The site on this PqqD family protein from Nocardioides posed a problem of mixed chemistry. Its helices displayed leucine, valine and alanine close to acidic side chains, with a glycine-containing loop nearby. A binder had to cover nonpolar surface without stripping water from polar groups that it could not pair. The candidate was a 114-residue nanobody (VHH), with binding loops CDR1, CDR2 and CDR3.

Target sequence: MTTYAIADDIAWVSREELDAGGLPVAYVAPLPHGPAVVLEGSACLVWLLVAQGGTLEEIVEEAAELAGLAPSEVAADVEVLLTDLVAMGVVRTQ

Starting nanobody sequence: QVQLVESGGGLVQVGGSLRLSCVVSGSTFTLYDMGWYRQAPGKRREMVADINFASITNYAGSVKGRFTISRDNAKKTSYLQMNNVKPEDTGVYYCRLLRLTDYWGQGTQVTVSS

Structure prediction before any mutation:
């Protein structure tokens, strides 16, 4: 059973709707000297779901609930975002 | 290859209406935020409106109440309905798809004339 989690040595902070009407954002940086990456919108949402840890299925189900859609309608989108985050090295599989 | 194609721009009289469309190809669509930005001559590109996956919208103060962003996930399309247009709305309008990186269209010109 594959789970997703934040990779080792990643510092991050998120700002959710603190700036009235803005998109949610997370600032993510590999330590000690990596450049910060900005995750906005649904990339930030998926990041926050990964920070809780979980399987692809669990992440898809939660994302679907937040979107008001069926899991089958968003699964491909979530998989693409997770794949992108793993390729960036900020998310790992276990 | 991800492509965004805007359409619907053109000449419109002050107080008139115009509807812009942005069709996305080469990507999934449903969970990604969409936005419309504009750039007037001699000015920076500025946000006009955005819409997230849950259809929650945000607008620049200068267009609130006059412009409406919407999306059609089945058609992979975002719309910007522009009503009661003003000379200040003249510019090139760009659609934005936010995945991990931004994707932008080529832009469509809107010109408001009196």
């Amino acid at each position: 059973m594959t789970t997703y989690a934040i990779a080792d040595d990643i510092a991050w902070v998120s700002r959710e709707e603190l700036d009235a009407g803005g998109l949610p954002v997370a600032y993510v940086a590999p330590l000690p000297h990596g450049p910060a990456v900005v995750l906005e919108g649904s990339a930030c949402l998926v990041w926050l779901l990964v920070a809780q840890g979980g399987t692809l299925e669990e992440i898809v189900e939660e994302a679907a609930e937040l979107a008001g859609l069926a899991p089958s309608e968003v699964a491909a989108d979530v998989e693409v975002l997770l794949t992108d985050l793993v390729a960036m090295g900020v998310v790992r599989t276990q | 290859q991800v492509q965004l194609v805007e359409s619907g721009g053109g000449l419109v009289q002050v107080g008139g209406s115009l509807r812009l469309s942005c069709v996305v190809s080469g990507s999934t669509f449903t969970l990604y935020d969409m936005g419309w930005y504009r750039q007037a001559p001699g000015k920076r590109r500025e946000m006009v409106a955005d819409i997230n996956f849950a259809s929650i919208t945000n607008y620049a103060g200068s267009v609130k109440g006059r412009f409406t962003i919407s999306r059609d996930n089945a058609k992979k399309t975002s719309y910007l309905q522009m009503n009661n247009v003003k000379p200040e709305d003249t510019g090139v309008y760009y659609c934005r798809l936010l995945r991990l990186t931004d994707y932008w269209g080529q832009g469509t010109q809107v010109t408001v004339s009196s």

All structures and binding effects described here were computed predictions, not measurements. Residues were numbered sequentially along each chain, without an antibody numbering scheme. A script chose mutations in the nanobody and applied them to the baseline, the best design so far.

Design 1, L31F+D33N, was less likely to bind than the starting nanobody, by the model. Binder L31 had rested against target V74 and D77 while its backbone hydrogen-bonded to S42 and D77. Binder D33 had only grazed target L23, G41 and S42. The variant could not be placed reliably, so the cause remained unclear.

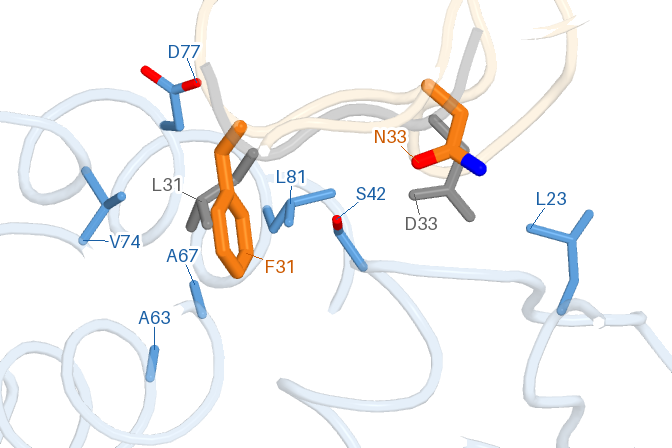
L31F+D33N near target S42, V74 and D77, with old side chains in gray, new ones in orange and target residues in blue. These views use one predicted model apiece and draw its polar contacts as dashes; the text goes by what most predictions agree on, which may be fewer bonds.

For design 2, D33Q+F53D, the predicted effect was strongly negative. Binder F53 had lain against target L45 and A67, and a carboxylate would plausibly be costly to bury on that nonpolar patch. With no dependable pose and position 33 also changed, this remained an inference.

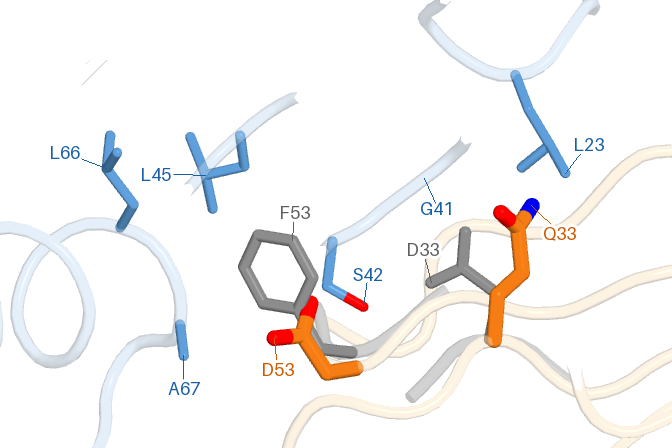
D33Q+F53D laid onto the earlier design's pose, beside target S42, L45 and A67.

Design 3 carried D50K+R99H, and its predicted effect was negative. Binder D50 had made no consistent target contact, whereas R99 had touched target V80 and formed a salt bridge with D84. A shorter, mostly neutral histidine would hardly reproduce that bridge, but the new geometry was too uncertain to assign a cause.

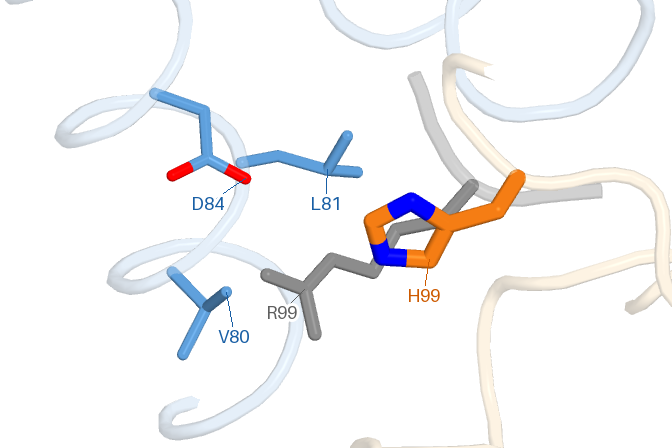
R99H beside target V80, L81 and D84.

Y32N+F53W made design 4 much less likely to bind, by the model. Binder Y32 had leaned on target D77 and L81, and binder F53 on target L45 and A67. The mutations removed one ring and enlarged the other. Either could have spoiled the fit, and no trustworthy pose emerged to distinguish them.

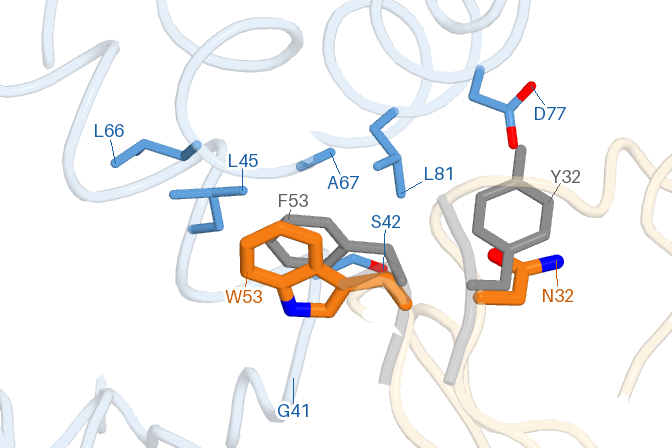
Y32N+F53W among target L45, A67, D77 and L81.

Design 5, F29Y+R99Q, left predicted binding essentially unchanged. Binder Q99 touched target L81 in place of arginine's contacts with V80 and D84. Binder Y29 lay against target D77, where F29 had made a backbone hydrogen bond. Binder T30 gained hydrogen bonds to target E73 and D77, while binder Y32 lost its packing. The salt bridge thus appeared replaceable, but the starting sequence remained the baseline.

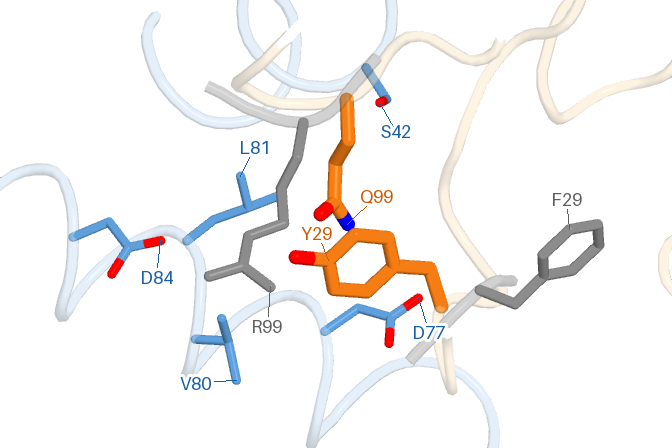
F29Y+R99Q with target D77, V80, L81 and D84.

In design 6, T28S+L100W had a negative predicted effect. Binder T28 had contacted target A76 and D77, and binder L100 had sat against target D84, L85 and M88. Losing a methyl group or accommodating a bulky indole might have disturbed those contacts, although the model gave no reliable arrangement to check.

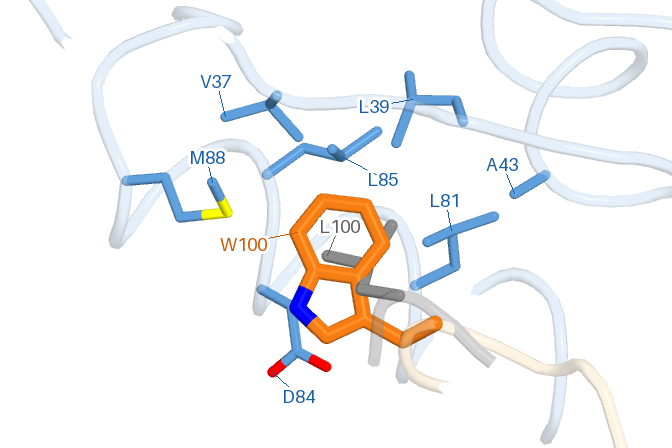
L100W near target L81, D84, L85 and M88.

Design 7 combined T28S+T30P+R99M and was modelled as less likely to bind. The backbone of binder T30 had hydrogen-bonded to target D77, and proline has no amide hydrogen to donate. Methionine at 99 also removed the charge that had paired with target D84. The pose was uncertain, and no mutation could be singled out.

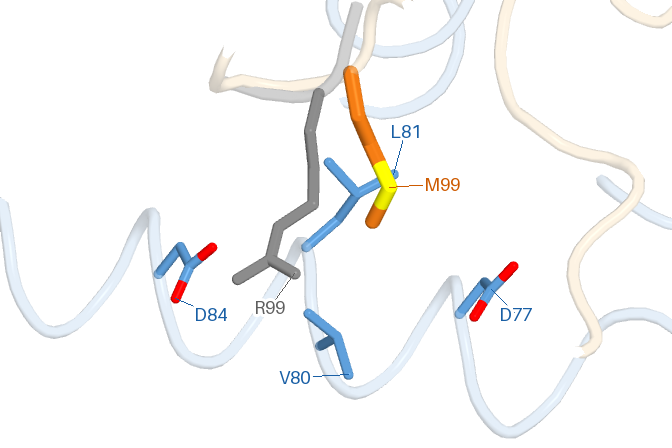
R99M alongside target D77, V80, L81 and D84.

Design 8, F29Y+R99F, was much more likely to bind, by the model. Binder F99 gave up the salt bridge to target D84 and spread across D77, V80 and L81, while binder Y29 only brushed target D77. Binder T30 gained a hydrogen bond to the target E73 backbone, binder F53 reached target S42, and binder Y32 lost its packing.

This sequence differed from design 5 only at position 99, which isolated the advantage of phenylalanine over glutamine. A broad nonpolar ring probably covered the valine and leucine on this helix better than a polar amide could. Both mutations entered the baseline.

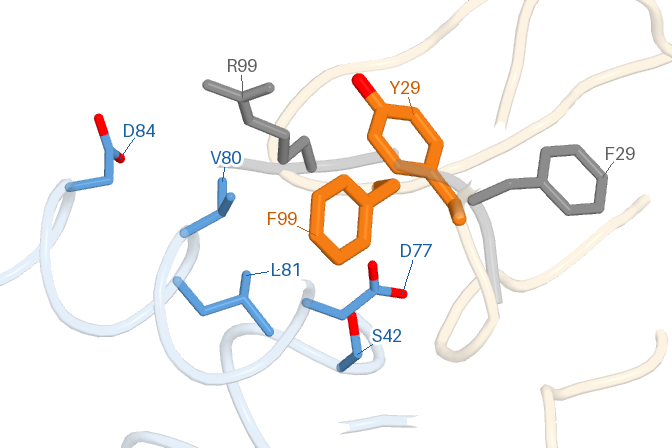
F29Y+R99F beside target D77, V80, L81 and D84.

With D33L+D50I, design 9 had a strongly negative predicted effect. Both binder aspartates had contacted target L23 in the new baseline. Binder I50 kept that contact, and L33 met target G41 instead. Nonpolar replacements might have seemed suited to a neighboring leucine, and the contacts did not explain so large a loss.

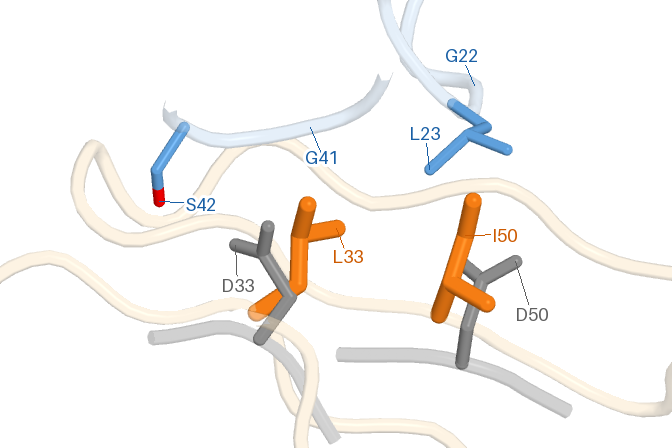
D33L+D50I near target G22, L23, G41 and S42.

The predicted effect of N52G+N58S, design 10, was positive. Binder position 52 barely reached target L23 before or after. Binder N58 had touched target G22, whereas S58 lay against G21 and G22 and hydrogen-bonded to the G22 backbone. A short hydroxyl side chain may have suited this exposed backbone, though its contribution was not isolated. Both mutations were carried forward.

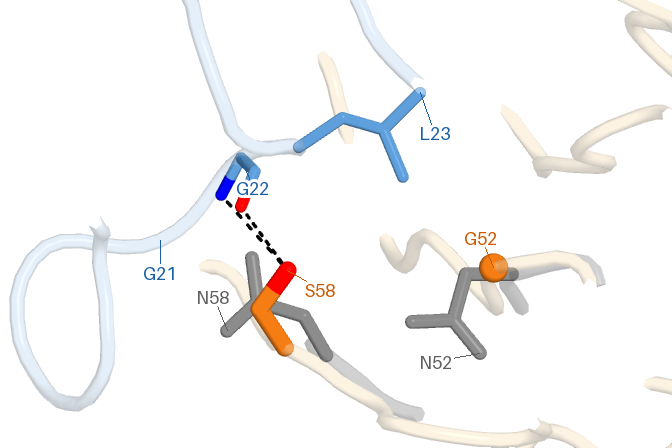
N52G+N58S at target G21, G22 and L23.

Design 11 introduced T30F+I51T+G52D and was more likely to bind, by the model. Binder F30 traded threonine's side-chain hydrogen bonds for packing against target L69 and E73, keeping its backbone bond to D77. Binder D52 reached target G41, S42 and L45, which glycine had not, while binder position 51 stayed peripheral.

Elsewhere, binder Y29 settled onto target A76, D77 and V80. Hydrogen bonds from binder L31 to target S42 and from binder S58 to target G22 disappeared. Broader packing plausibly outweighed these losses, and all three mutations joined the baseline with the credit undivided.

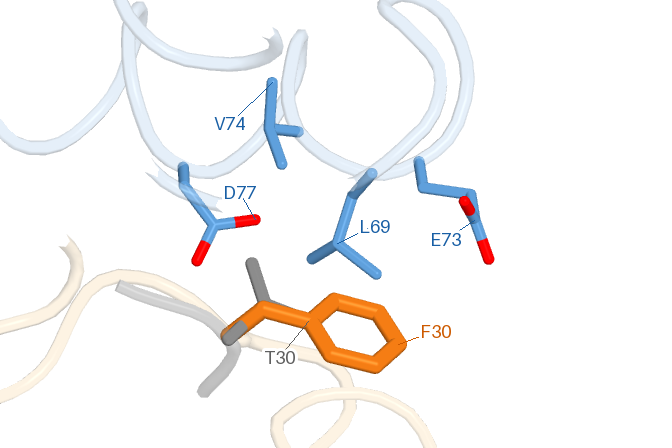
T30F among target L69, E73, V74 and D77.

F30I+F99G gave design 12 a negative predicted effect. Binder I30 retained target L69 and the backbone bond to D77, and touched V74 in place of E73. Binder G99 had no lasting contact, and Y29 also came away from the target. Uncovering target V80 was a plausible cost, which new contacts from binder L31 to target V78 and L81 apparently did not repay.

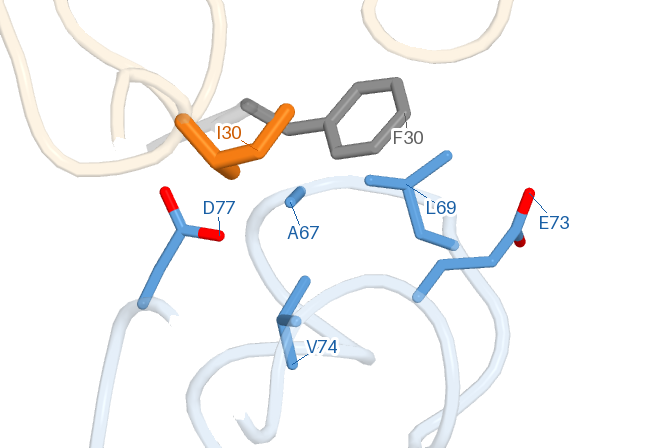
F30I near target L69, E73, V74 and D77.

Design 13, L31F+D50S, came out of the model as less likely to bind. Binder F31 reached target V46, V78 and L81 but lacked leucine's V74 contact and backbone bond to D77. Binder F30 shifted off target L69 and E73, and binder S50 nearly lost target L23. The larger ring may have displaced CDR1, consistent with design 1, although L31F was never tested alone.

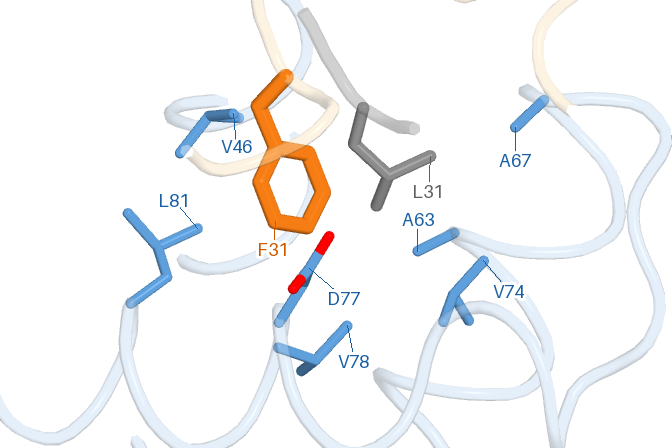
L31F among target V46, V74, D77, V78 and L81.

For Y29H+D33S, design 14, the predicted effect was large and negative. Binder H29 hydrogen-bonded to target D77 but no longer covered A76 and V80. In the baseline, binder D33 had hydrogen-bonded to both the backbone and the side chain of target S42, and serine kept only the backbone bond. Reduced helix coverage and looser polar pairing could both have contributed.

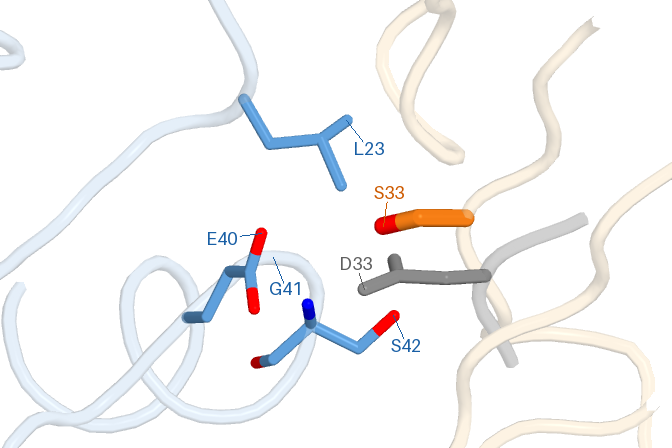
D33S beside target L23, E40, G41 and S42.

Design 15, Y29R+Y32F+D33G, was far less likely to bind, by the model. It removed the binder ring that had covered target A76, D77 and V80, along with the carboxylate paired with target S42. Binder Y32 had bonded to that serine through its backbone, which phenylalanine could in principle also do. No credible pose was available to separate these effects.

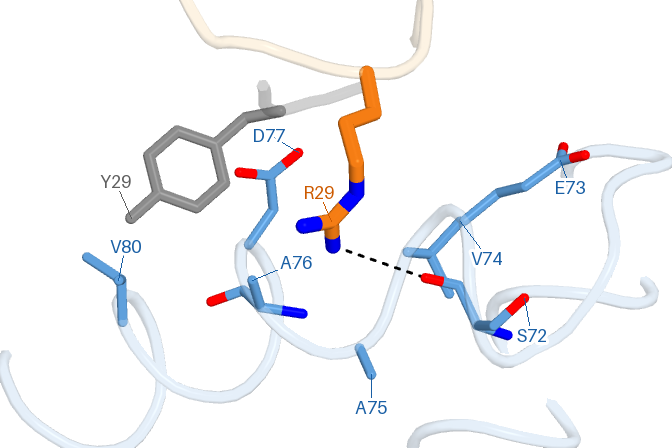
Y29R near target E73, A76, D77 and V80.

In design 16, D52N+F53T produced a strongly negative predicted effect. Binder F53 had nestled among target S42, L45, V46, A63, L66 and A67, but threonine only skimmed A67 and L69. Binder N52 lost aspartate's contacts with target G41, S42 and L45, and the nanobody shifted position. Threonine was probably too small to fill this largely nonpolar patch.

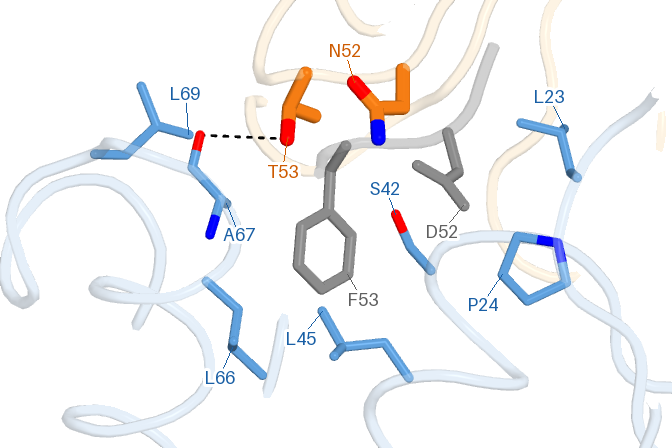
D52N+F53T with target L23, S42, L45, A67 and L69.

The model rated design 17, F53V+A54G, much less likely to bind. Binder V53 retained only target A67, and binder G54 scarcely reached target L66, on which alanine had rested. Binder D33 also lost its bond to the target S42 side chain. Since valine is nonpolar too, size and shape seemed to matter at 53, though added flexibility from glycine may have shared the cost.

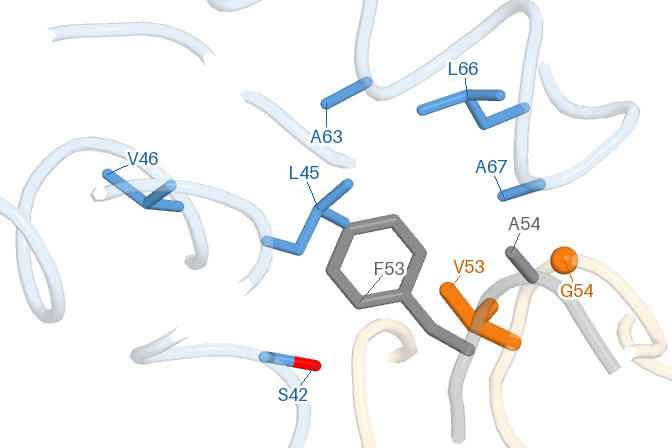
F53V+A54G among target L45, V46, A63, L66 and A67.

Design 18 carried S58L+F99M, with a strongly negative predicted effect. Binder L58 kept target L23 but lost G22, and binder M99 kept target L81 but lost D77 and V80. Methionine apparently covered less of the helix than the ring had, while leucine may have been too bulky beside the target loop.

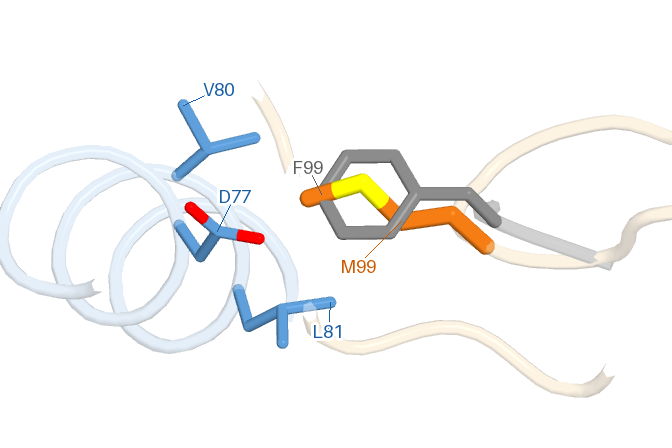
F99M beside target D77, V80 and L81.

Y29F+D52Y+S58K left design 19 much less likely to bind, by the model. Binder F29 lost target A76. Binder Y52 added target L23 and P24 but left S42, and binder K58 reached target L18 and bonded to the G22 backbone. Binder R96 gained a salt bridge to target E40, yet binder Y32 lost its backbone bond to target S42, and binder A54 and I56 lost packing. The larger side chains may have disturbed the seating of CDR2, but these mixed changes did not clearly explain the size of the drop.

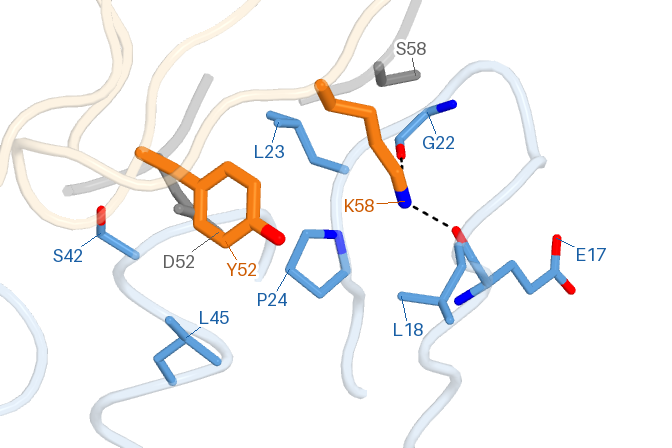
D52Y+S58K near target L18, G22, L23, P24 and L45.

The best overall was design 11, which the model found much more likely to bind than the start and placed with confidence. It differed from the starting nanobody by F29Y+T30F+I51T+N52D+N58S+R99F.

Final nanobody sequence: QVQLVESGGGLVQVGGSLRLSCVVSGSTYFLYDMGWYRQAPGKRREMVADTDFASITSYAGSVKGRFTISRDNAKKTSYLQMNNVKPEDTGVYYCRLLFLTDYWGQGTQVTVSS

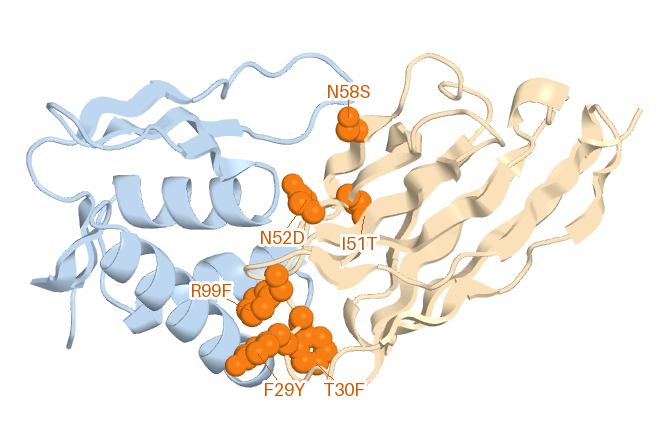
The whole final complex, with the target in pale blue, the binder in pale orange and side chains that differ from the start as orange spheres.

The predictions favored aromatic coverage of the target's helices. Binder F99 on target D77, V80 and L81 had the most direct support, and binder F53 filled the patch around target L45, V46, A63, L66 and A67. Binder Y29 and F30 extended that coverage, while the backbones of F30 and L31 hydrogen-bonded to target D77. Around target G41 and S42, the favored chemistry was compact and polar: binder D33 and the backbones of Y32 and F53 supplied hydrogen bonds, with D52 packed alongside. A small serine at binder position 58 suited the target loop at G22 and L23.

Because mutations came in groups, the warnings were tentative for any single position. The predictions disfavored designs that replaced binder D33, D50 or F53, enlarged L31 or L100, put long side chains at 58, or removed the ring at 99. Despite the site's acidic residues, they favored close nonpolar packing and well-placed hydrogen bonds, with no salt bridge required.